# Side-chain choices in a minibinder for 3-hydroxyacyl-ACP dehydratase

The starting design was a 70-residue minibinder that lay with its third helix across a largely nonpolar surface of 3-hydroxyacyl-ACP dehydratase, an enzyme of fatty acid synthesis.

Target sequence: MFIHSDDITAYIPQRPPIVMIDGIKAVDGPVIRTGFHIAADNIFVEDGKLAAPGLMENIAQTAAARIGYIARQENQPVPLGFIGAVKDLEIFELPPAGADIETTTEIGGTVFNATMVVGKVTLDGKLMAQCEMKIFANPQL

Starting binder sequence: SRKYRLPLSEAKRQAKEMLLKNFDISPEEAESIVDEAVRIVRHSSGDYGDEIELLVLFRNAFVVTFERHR

This is the structural model for those sequences.
């Protein structure tokens, strides 16, 4: 199922209570796929369904996990990444608590210090949500 | 999307509430984290209007929280 038995927190900087992916299922070039079981008591579950903030965090952590996976393979520190923008967010259906969702992110391109990724969340092959994200390694503040 | 584009004051209130609910931090620290996350979102988007994307604010507030407590 997952390609590693290691704790997912080896690949992402997020920690409890805000860990929104269970593990990496596949990494294939610019694409990563993760799995996540939606616990009924997850902080983003509202009225028995994973709300939009939870879907957003699940997509963001999927993208971060790819960055962390590559960094670990190269014996580099796992970088801290910021999300600058989200566009074309579409939520077709909120997945219910108890479901196991799969999420992919695909790197589209890099402009200066920003990387564009497209994220998609599925439940049993049904598209639940998608968006485009702009990710920065170092915010310019 | 338009559903999650909120007036700045409301988005900050919701982000602060979310941090206080889920992290053992003071209200003063939560406000500081949210203020920093707002600056990050605005600088990266170039949008300094009266509204902000709530979901992007939440995400960056989490990142700032983890950075401060590494």
């Amino acid at each position: 199922m997952f390609i590693h038995s290691d704790d997912i927190t080896a690949y992402i900087p997020q920690r409890p209570p805000i860990v929104m992916i269970d593990g990496i299922k596949a990494v294939d070039g610019p694409v990563i796929r993760t799995g996540f079981h939606i616990a009924a008591d997850n902080i983003f579950v509202e009225d028995g369904k994973l709300a939009a903030p939870g879907l957003m965090e699940n997509i963001a952590q999927t993208a971060a996990a790819r960055i962390g996976y590559i960094a670990r393979q190269e014996n580099q520190p796992v970088p801290l990444g910021f999300i600058g923008a989200v566009k074309d967010l579409e939520i077709f259906e909120l997945p219910p608590a108890g479901a196991d969702i799969e999420t992919t992110t695909e790197i589209g391109g890099t402009v200066f210090n920003a990387t564009m990724v497209v994220g998609k969340v599925t439940l049993d092959g049904k598209l639940m949500a998608q968006c485009e994200m702009k990710i920065f390694a170092n915010p310019q503040l | 999307s338009r559903k999650y584009r909120l007036p700045l004051s409301e988005a900050k209130r919701q982000a602060k509430e979310m941090l206080l609910k889920n992290f053992d931090i003071s209200p003063e620290e939560a406000e500081s984290i949210v203020d920093e996350a707002v600056r990050i979102v605005r600088h990266s988007s170039g949008d300094y209007g009266d509204e902000i994307e709530l979901l992007v604010l939440f995400r960056n507030a989490f990142v700032v929280t983890f950075e401060r407590h590494r």

Along that helix, binder L55 and V56 met nonpolar side chains, R59 paired with target E57, and N60 reached the backbone of a target strand. The binder's second helix lay beside target F82, F136 and the loop ending at L141.

All structures and binding outcomes here were computed, not measured. Each design was made from, and compared with, the best one so far, called the template. Mutations always refer to the binder.

## 1. F62P

F62P replaced a third-helix ring that lay against target I18, F44 and E57. With this mutation, the binder was predicted to bind far more loosely than the template. No reliable pose emerged. Proline lacks a backbone amide hydrogen, so it probably disrupted the helix as well as removing the ring's packing.

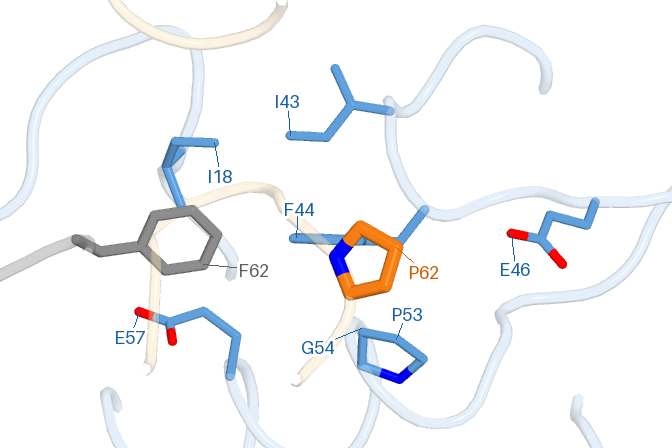
F62P is laid onto the template's pose, with the old side chain gray, the new one orange and target residues, including I18, F44 and E57, blue. Here and below, any dashes link polar atoms that lie close in one sampled model; the text goes by what most predictions agree on, which may be fewer bonds.

## 2. R39S

R39S shortened a second-helix arginine that only grazed target L141. When modeled, it appeared to impair binding, and the binder could not be placed with confidence. So slight a contact hardly explained the loss, although serine's lower helix propensity may have contributed.

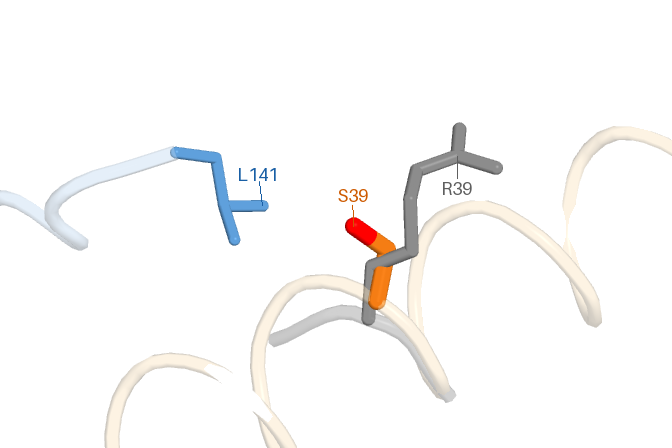
R39S is overlaid on the template's pose near target L141.

## 3. R39W

R39W put a large aromatic group in place of the same arginine near target L141. Predicted affinity stood below that of the template, and the pose was uncertain. Since small and large replacements both fared worse, arginine may have served the binder's own fold or charge balance.

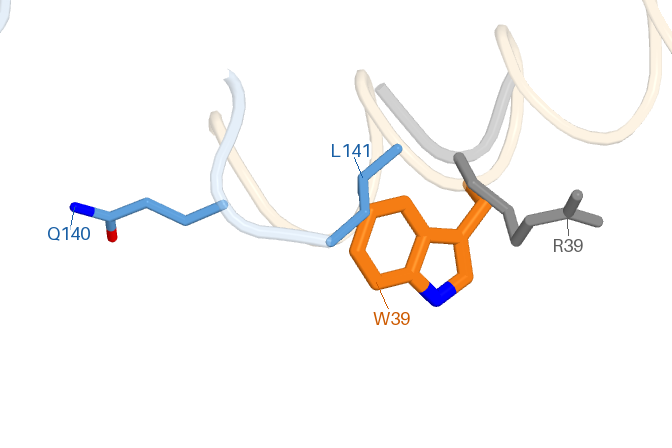
R39W is superimposed on the template's pose beside target Q140 and L141.

## 4. F62L

F62L exchanged the ring touching target I18, F44 and E57 for a smaller nonpolar group. The prediction was that binding stayed about the same, and the template was retained. Leucine still met target I18 and F44, which apparently sufficed. Elsewhere, binder I40 lost contact with target P139, and binder H43 with target Q140.

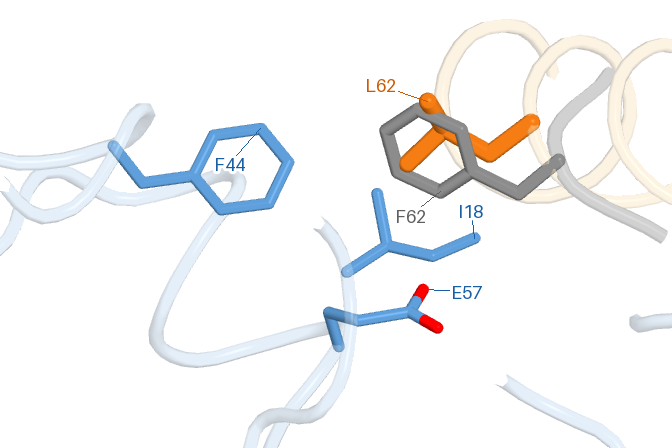
F62L is shown with target I18, F44 and E57.

## 5. R59K

R59K altered the arginine that formed a salt bridge with target E57 and rested on A60 and I83. Carrying it, the binder was expected to bind far worse than the template. No dependable pose was found. Lysine preserved the charge, so the site probably required arginine's reach or its flat, hydrogen-bonding guanidinium group.

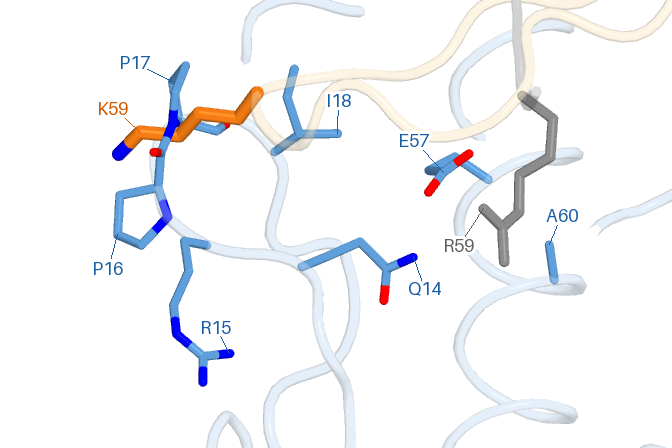
R59K is laid onto the template's pose near target I18, E57 and A60.

## 6. I40W and F58V

I40W enlarged a residue nestled against target F82, P139 and L141, while F58V shrank one resting on target P53. According to the structural model, the pair decreased binding, leaving the pose unresolved. Tryptophan may have crowded its site, or valine may have weakened packing and the helix; their effects could not be separated.

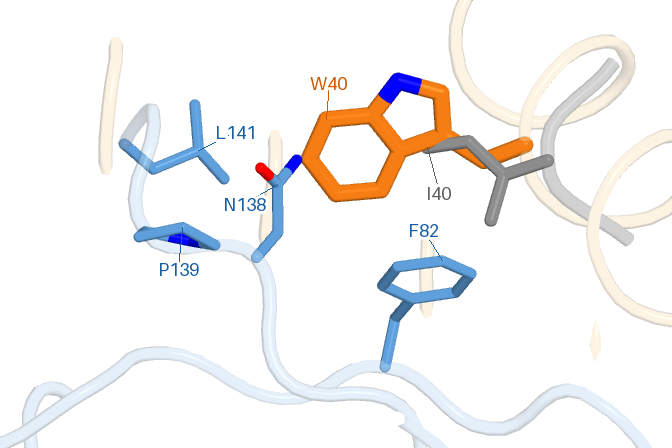
I40W is shown among target F82, P139 and L141.

## 7. F23D and N60Y

F23D put a charge where a binder loop touched target I18. N60Y replaced an asparagine that lay against target F82 and I83 and hydrogen-bonded to the I83 backbone. With both mutations, modeled binding was far looser, and no pose could be trusted. Burying an acid or trading a compact amide for a bulky ring could each have been responsible.

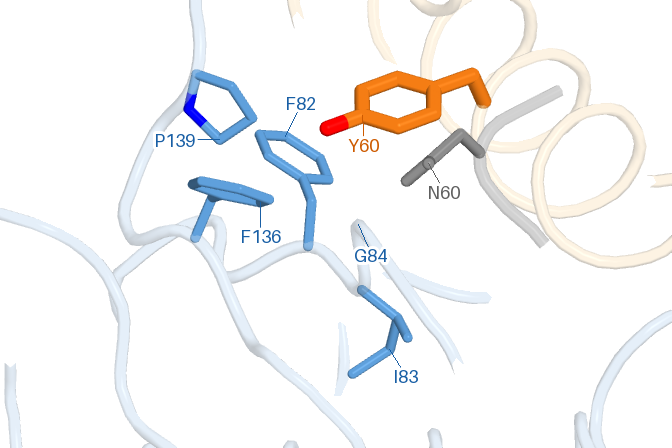
N60Y is shown beside target F82, I83 and G84.

## 8. P7S

P7S changed a proline in the binder's first strand that had no consistent target contact. As modeled, it appeared to leave binding unaffected, and it was not carried forward. Serine likewise made no lasting contact, suggesting that this position lay outside the interface.

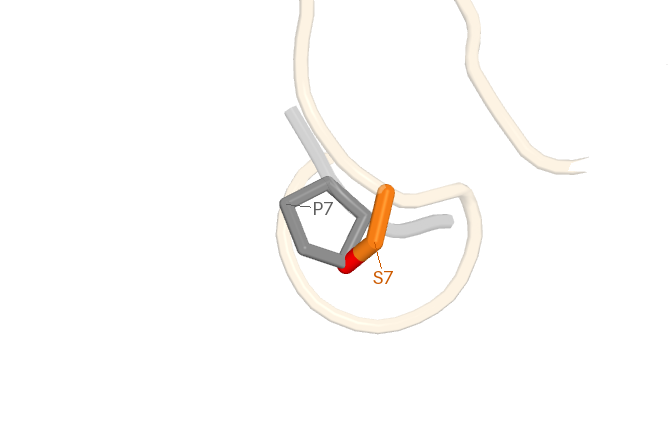
P7S is shown with no target residue near enough to draw.

## 9. F66Y

F66Y added a hydroxyl to the ring lying against target Q14, R15 and I18. Computed affinity stood roughly level with that of the template, which was kept. Tyrosine retained only the contact with target R15, so the ring's other contacts probably contributed little.

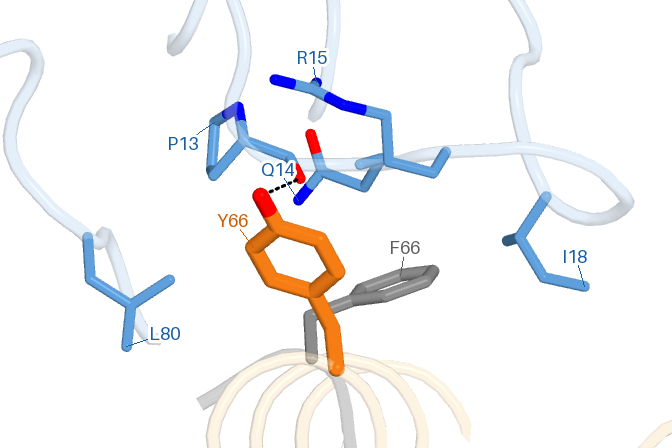
F66Y is shown near target Q14, R15 and I18.

## 10. F66Q

F66Q replaced that same ring, beside target Q14, R15 and I18, with a flexible amide. The mutation was predicted to strengthen binding, and this design became the template. Glutamine touched target R15 and I18 and hydrogen-bonded to the R15 backbone. Satisfying this polar loop apparently outweighed contacts lost between binder H43 and target Q140, and packing lost between binder N60 and target I83.

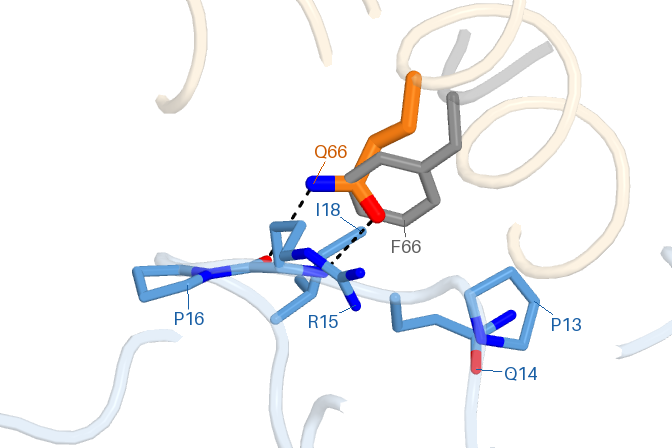
F66Q is shown with target Q14, R15, P16 and I18.

## 11. V56D

V56D introduced an acid where valine sat against target I83 and V86. Carrying it, the binder was predicted to bind far worse than the template and had no convincing placement. The likely cost was stripping water from a carboxylate against nonpolar side chains that offered no compensating charge.

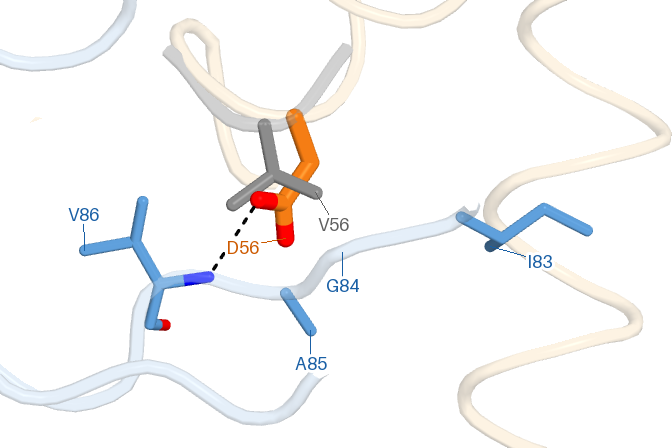
V56D is shown against target I83, G84, A85 and V86.

## 12. N60R

N60R lengthened and charged the residue that touched target F82 and bonded to the I83 backbone. In the structural model, binding decreased sharply, and no reliable pose remained. Together with the design containing N60Y, this suggested that the site suited a short amide and had little room for more.

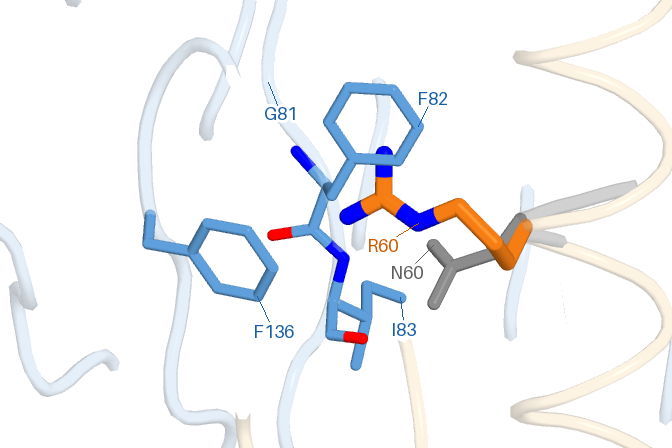
N60R is overlaid on the template's pose beside target G81, F82, I83 and F136.

## 13. L55E and Q66F

L55E charged a position packed against target A52, P53 and M56. Q66F restored the original ring in place of the amide that touched target I18 and bonded to the R15 backbone. With this pair, predicted binding was far looser and the pose doubtful. Phenylalanine had supported a pose in the starting design, so the additional damage probably came from placing glutamate on a nonpolar patch.

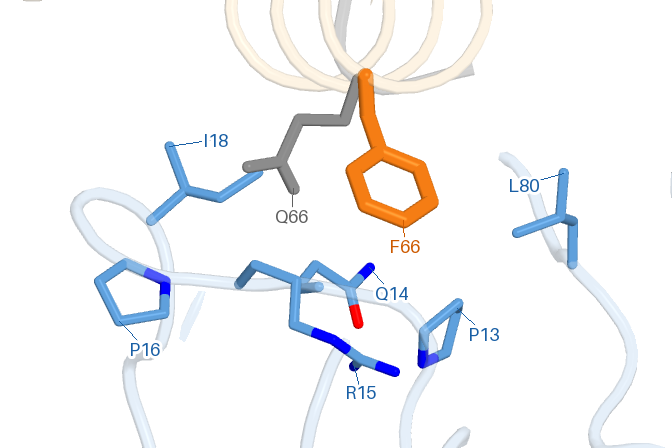
Q66F is shown near target Q14, R15 and I18.

## 14. N22K

N22K lengthened a first-helix residue that touched target I43. Once modeled, it appeared to enhance binding, and it joined F66Q in the template. Lysine kept the contact and added a hydrogen bond to the target I43 backbone, plausibly through its greater reach. Binder N60 regained its packing against target I83, while binder R70 bonded to the target P13 backbone but approached the like-charged target R15.

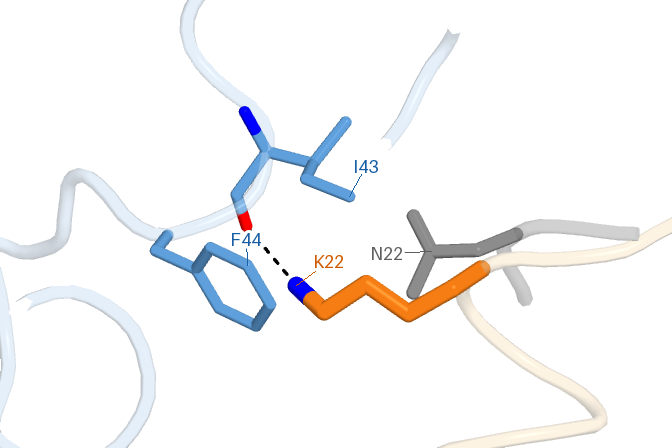
N22K is shown beside target I43 and F44.

## 15. F62L

F62L was made again, in a template whose phenylalanine touched target I18 and F44. Predicted affinity stood far above that of the template, and the mutation was carried forward. Leucine kept both contacts. Elsewhere, binder Y4 met target L89, binder M18 met target P53, and binder K22 formed a salt bridge with target E46.

The same mutation had been neutral before F66Q and N22K were present. The smaller side chain may have let the binder settle in a way that paid off only alongside those residues.

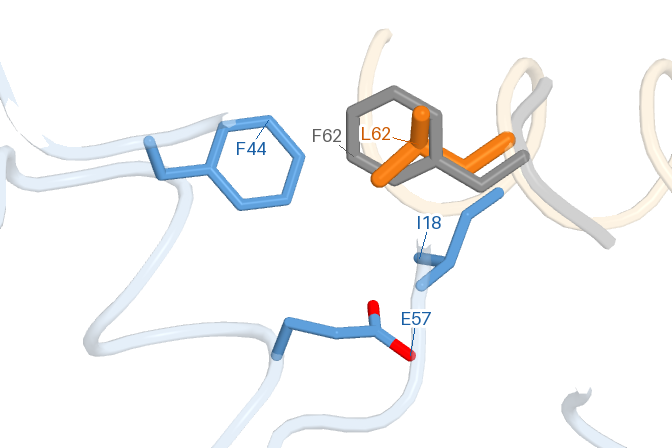
F62L is shown among target I18, F44 and E57.

## 16. S44L and E53H

S44L enlarged a second-helix serine that touched target F136, and E53H replaced a strand glutamate with no persistent target contact. Together they were expected to strengthen binding, and both entered the template. Binder L44 lay against target F82, G84, F136 and P139, whereas binder H53 only brushed target V86 and L89. Binder H43 also recovered its bond to the target Q140 backbone. Fuller nonpolar packing was a plausible cause, but removing the acid may also have helped, and neither mutation was tested alone.

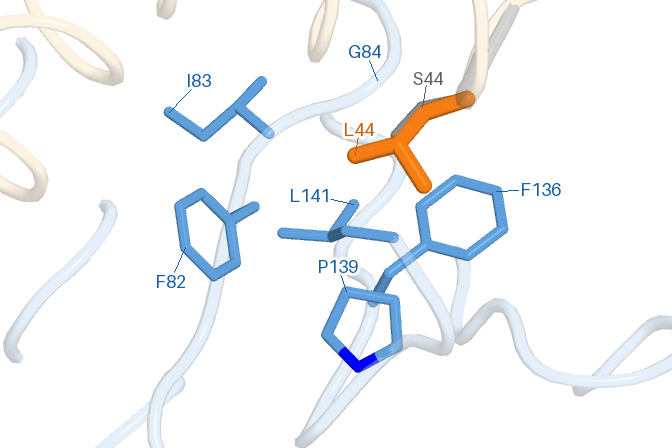
S44L is shown with target F82, G84, F136 and P139.

## 17. Q66E

Q66E put an acid in place of the amide that touched target Q14, R15 and I18 and bonded to the R15 backbone. Carrying it, the binder was modeled to bind much like the template, so glutamine stayed. Glutamate kept a backbone bond and touched target Q14 and I18. No salt bridge to target R15 appeared, perhaps explaining why the charge brought no gain.

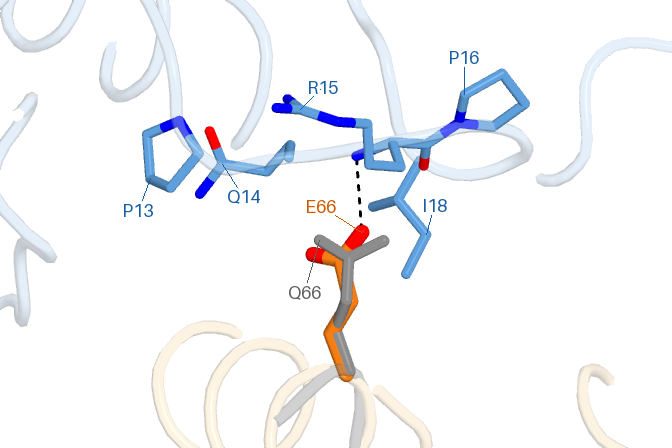
Q66E is shown beside target Q14, R15 and I18.

## 18. F58Y

F58Y added a hydroxyl to a ring that by now contacted target F44 and P53. According to the model, binding was essentially unaffected, and phenylalanine was retained. Tyrosine touched only target P53, which binder M18 no longer reached. These particular contacts seemed to have some slack.

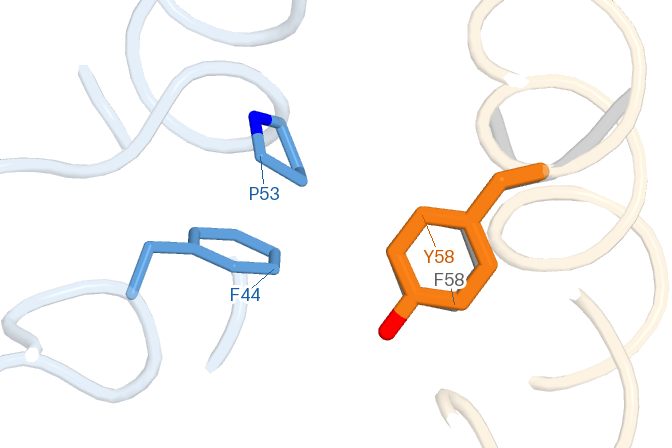
F58Y is shown with target F44 and P53.

## 19. L62E

L62E placed an acid where leucine rested against target F44 and E57. With this mutation, the binder was predicted to bind far more loosely, and the template was kept. Glutamate lost that packing and sat near the negative charge of target E57. Binder R59 also lost its packing against target E57 and its hydrogen bond to the target G81 backbone, suggesting that repulsion disturbed the neighboring arginine too.

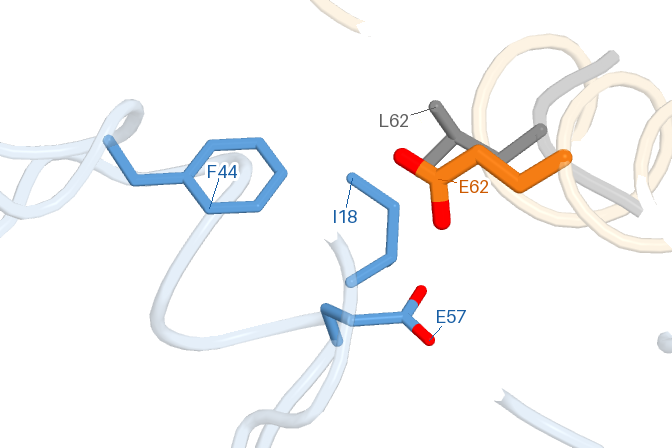
L62E is shown near target I18, F44 and E57.

## What the predictions favored

The best design overall was design 16, which carried N22K, S44L, E53H, F62L and F66Q. It had a confidently modeled interface and was predicted to bind far better than the starting design.

Final binder sequence: SRKYRLPLSEAKRQAKEMLLKKFDISPEEAESIVDEAVRIVRHLSGDYGDEIHLLVLFRNALVVTQERHR

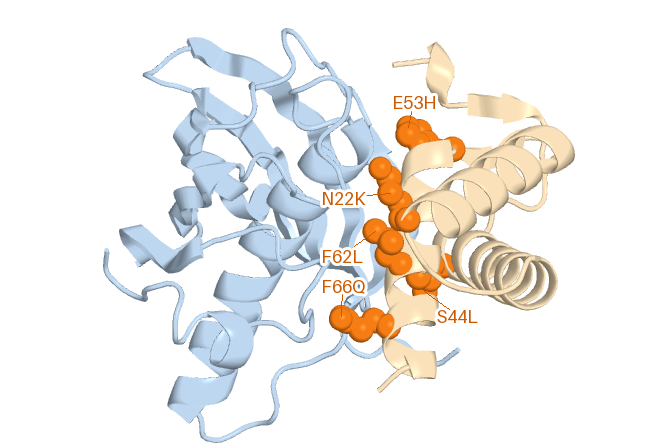
The whole final complex is shown with the target pale blue, the binder pale orange and side chains that differ from the start as orange spheres.

The predictions favored a third helix combining nonpolar packing with precisely placed polar groups. Binder L55 covered target A52, P53 and M56, and binder V56 covered target I83, A85 and V86. Binder position 59 called for arginine opposite target E57, and position 60 for a compact asparagine bonded to the target I83 backbone. Position 62 suited a nonpolar residue, preferably leucine once binder K22 and Q66 were present.

Around this core, the models preferred lysine at binder position 22, reaching target I43 and E46, and glutamine or glutamate at 66, bonding to the target R15 backbone. Binder L44 and H53 were favored as a pair, position 58 accepted phenylalanine or tyrosine, and R39 was worth preserving despite its slight contact.

The predictions argued against proline within the contact helix, acids facing nonpolar patches or target E57, bulky residues at binder position 60, and even lysine in place of binder R59.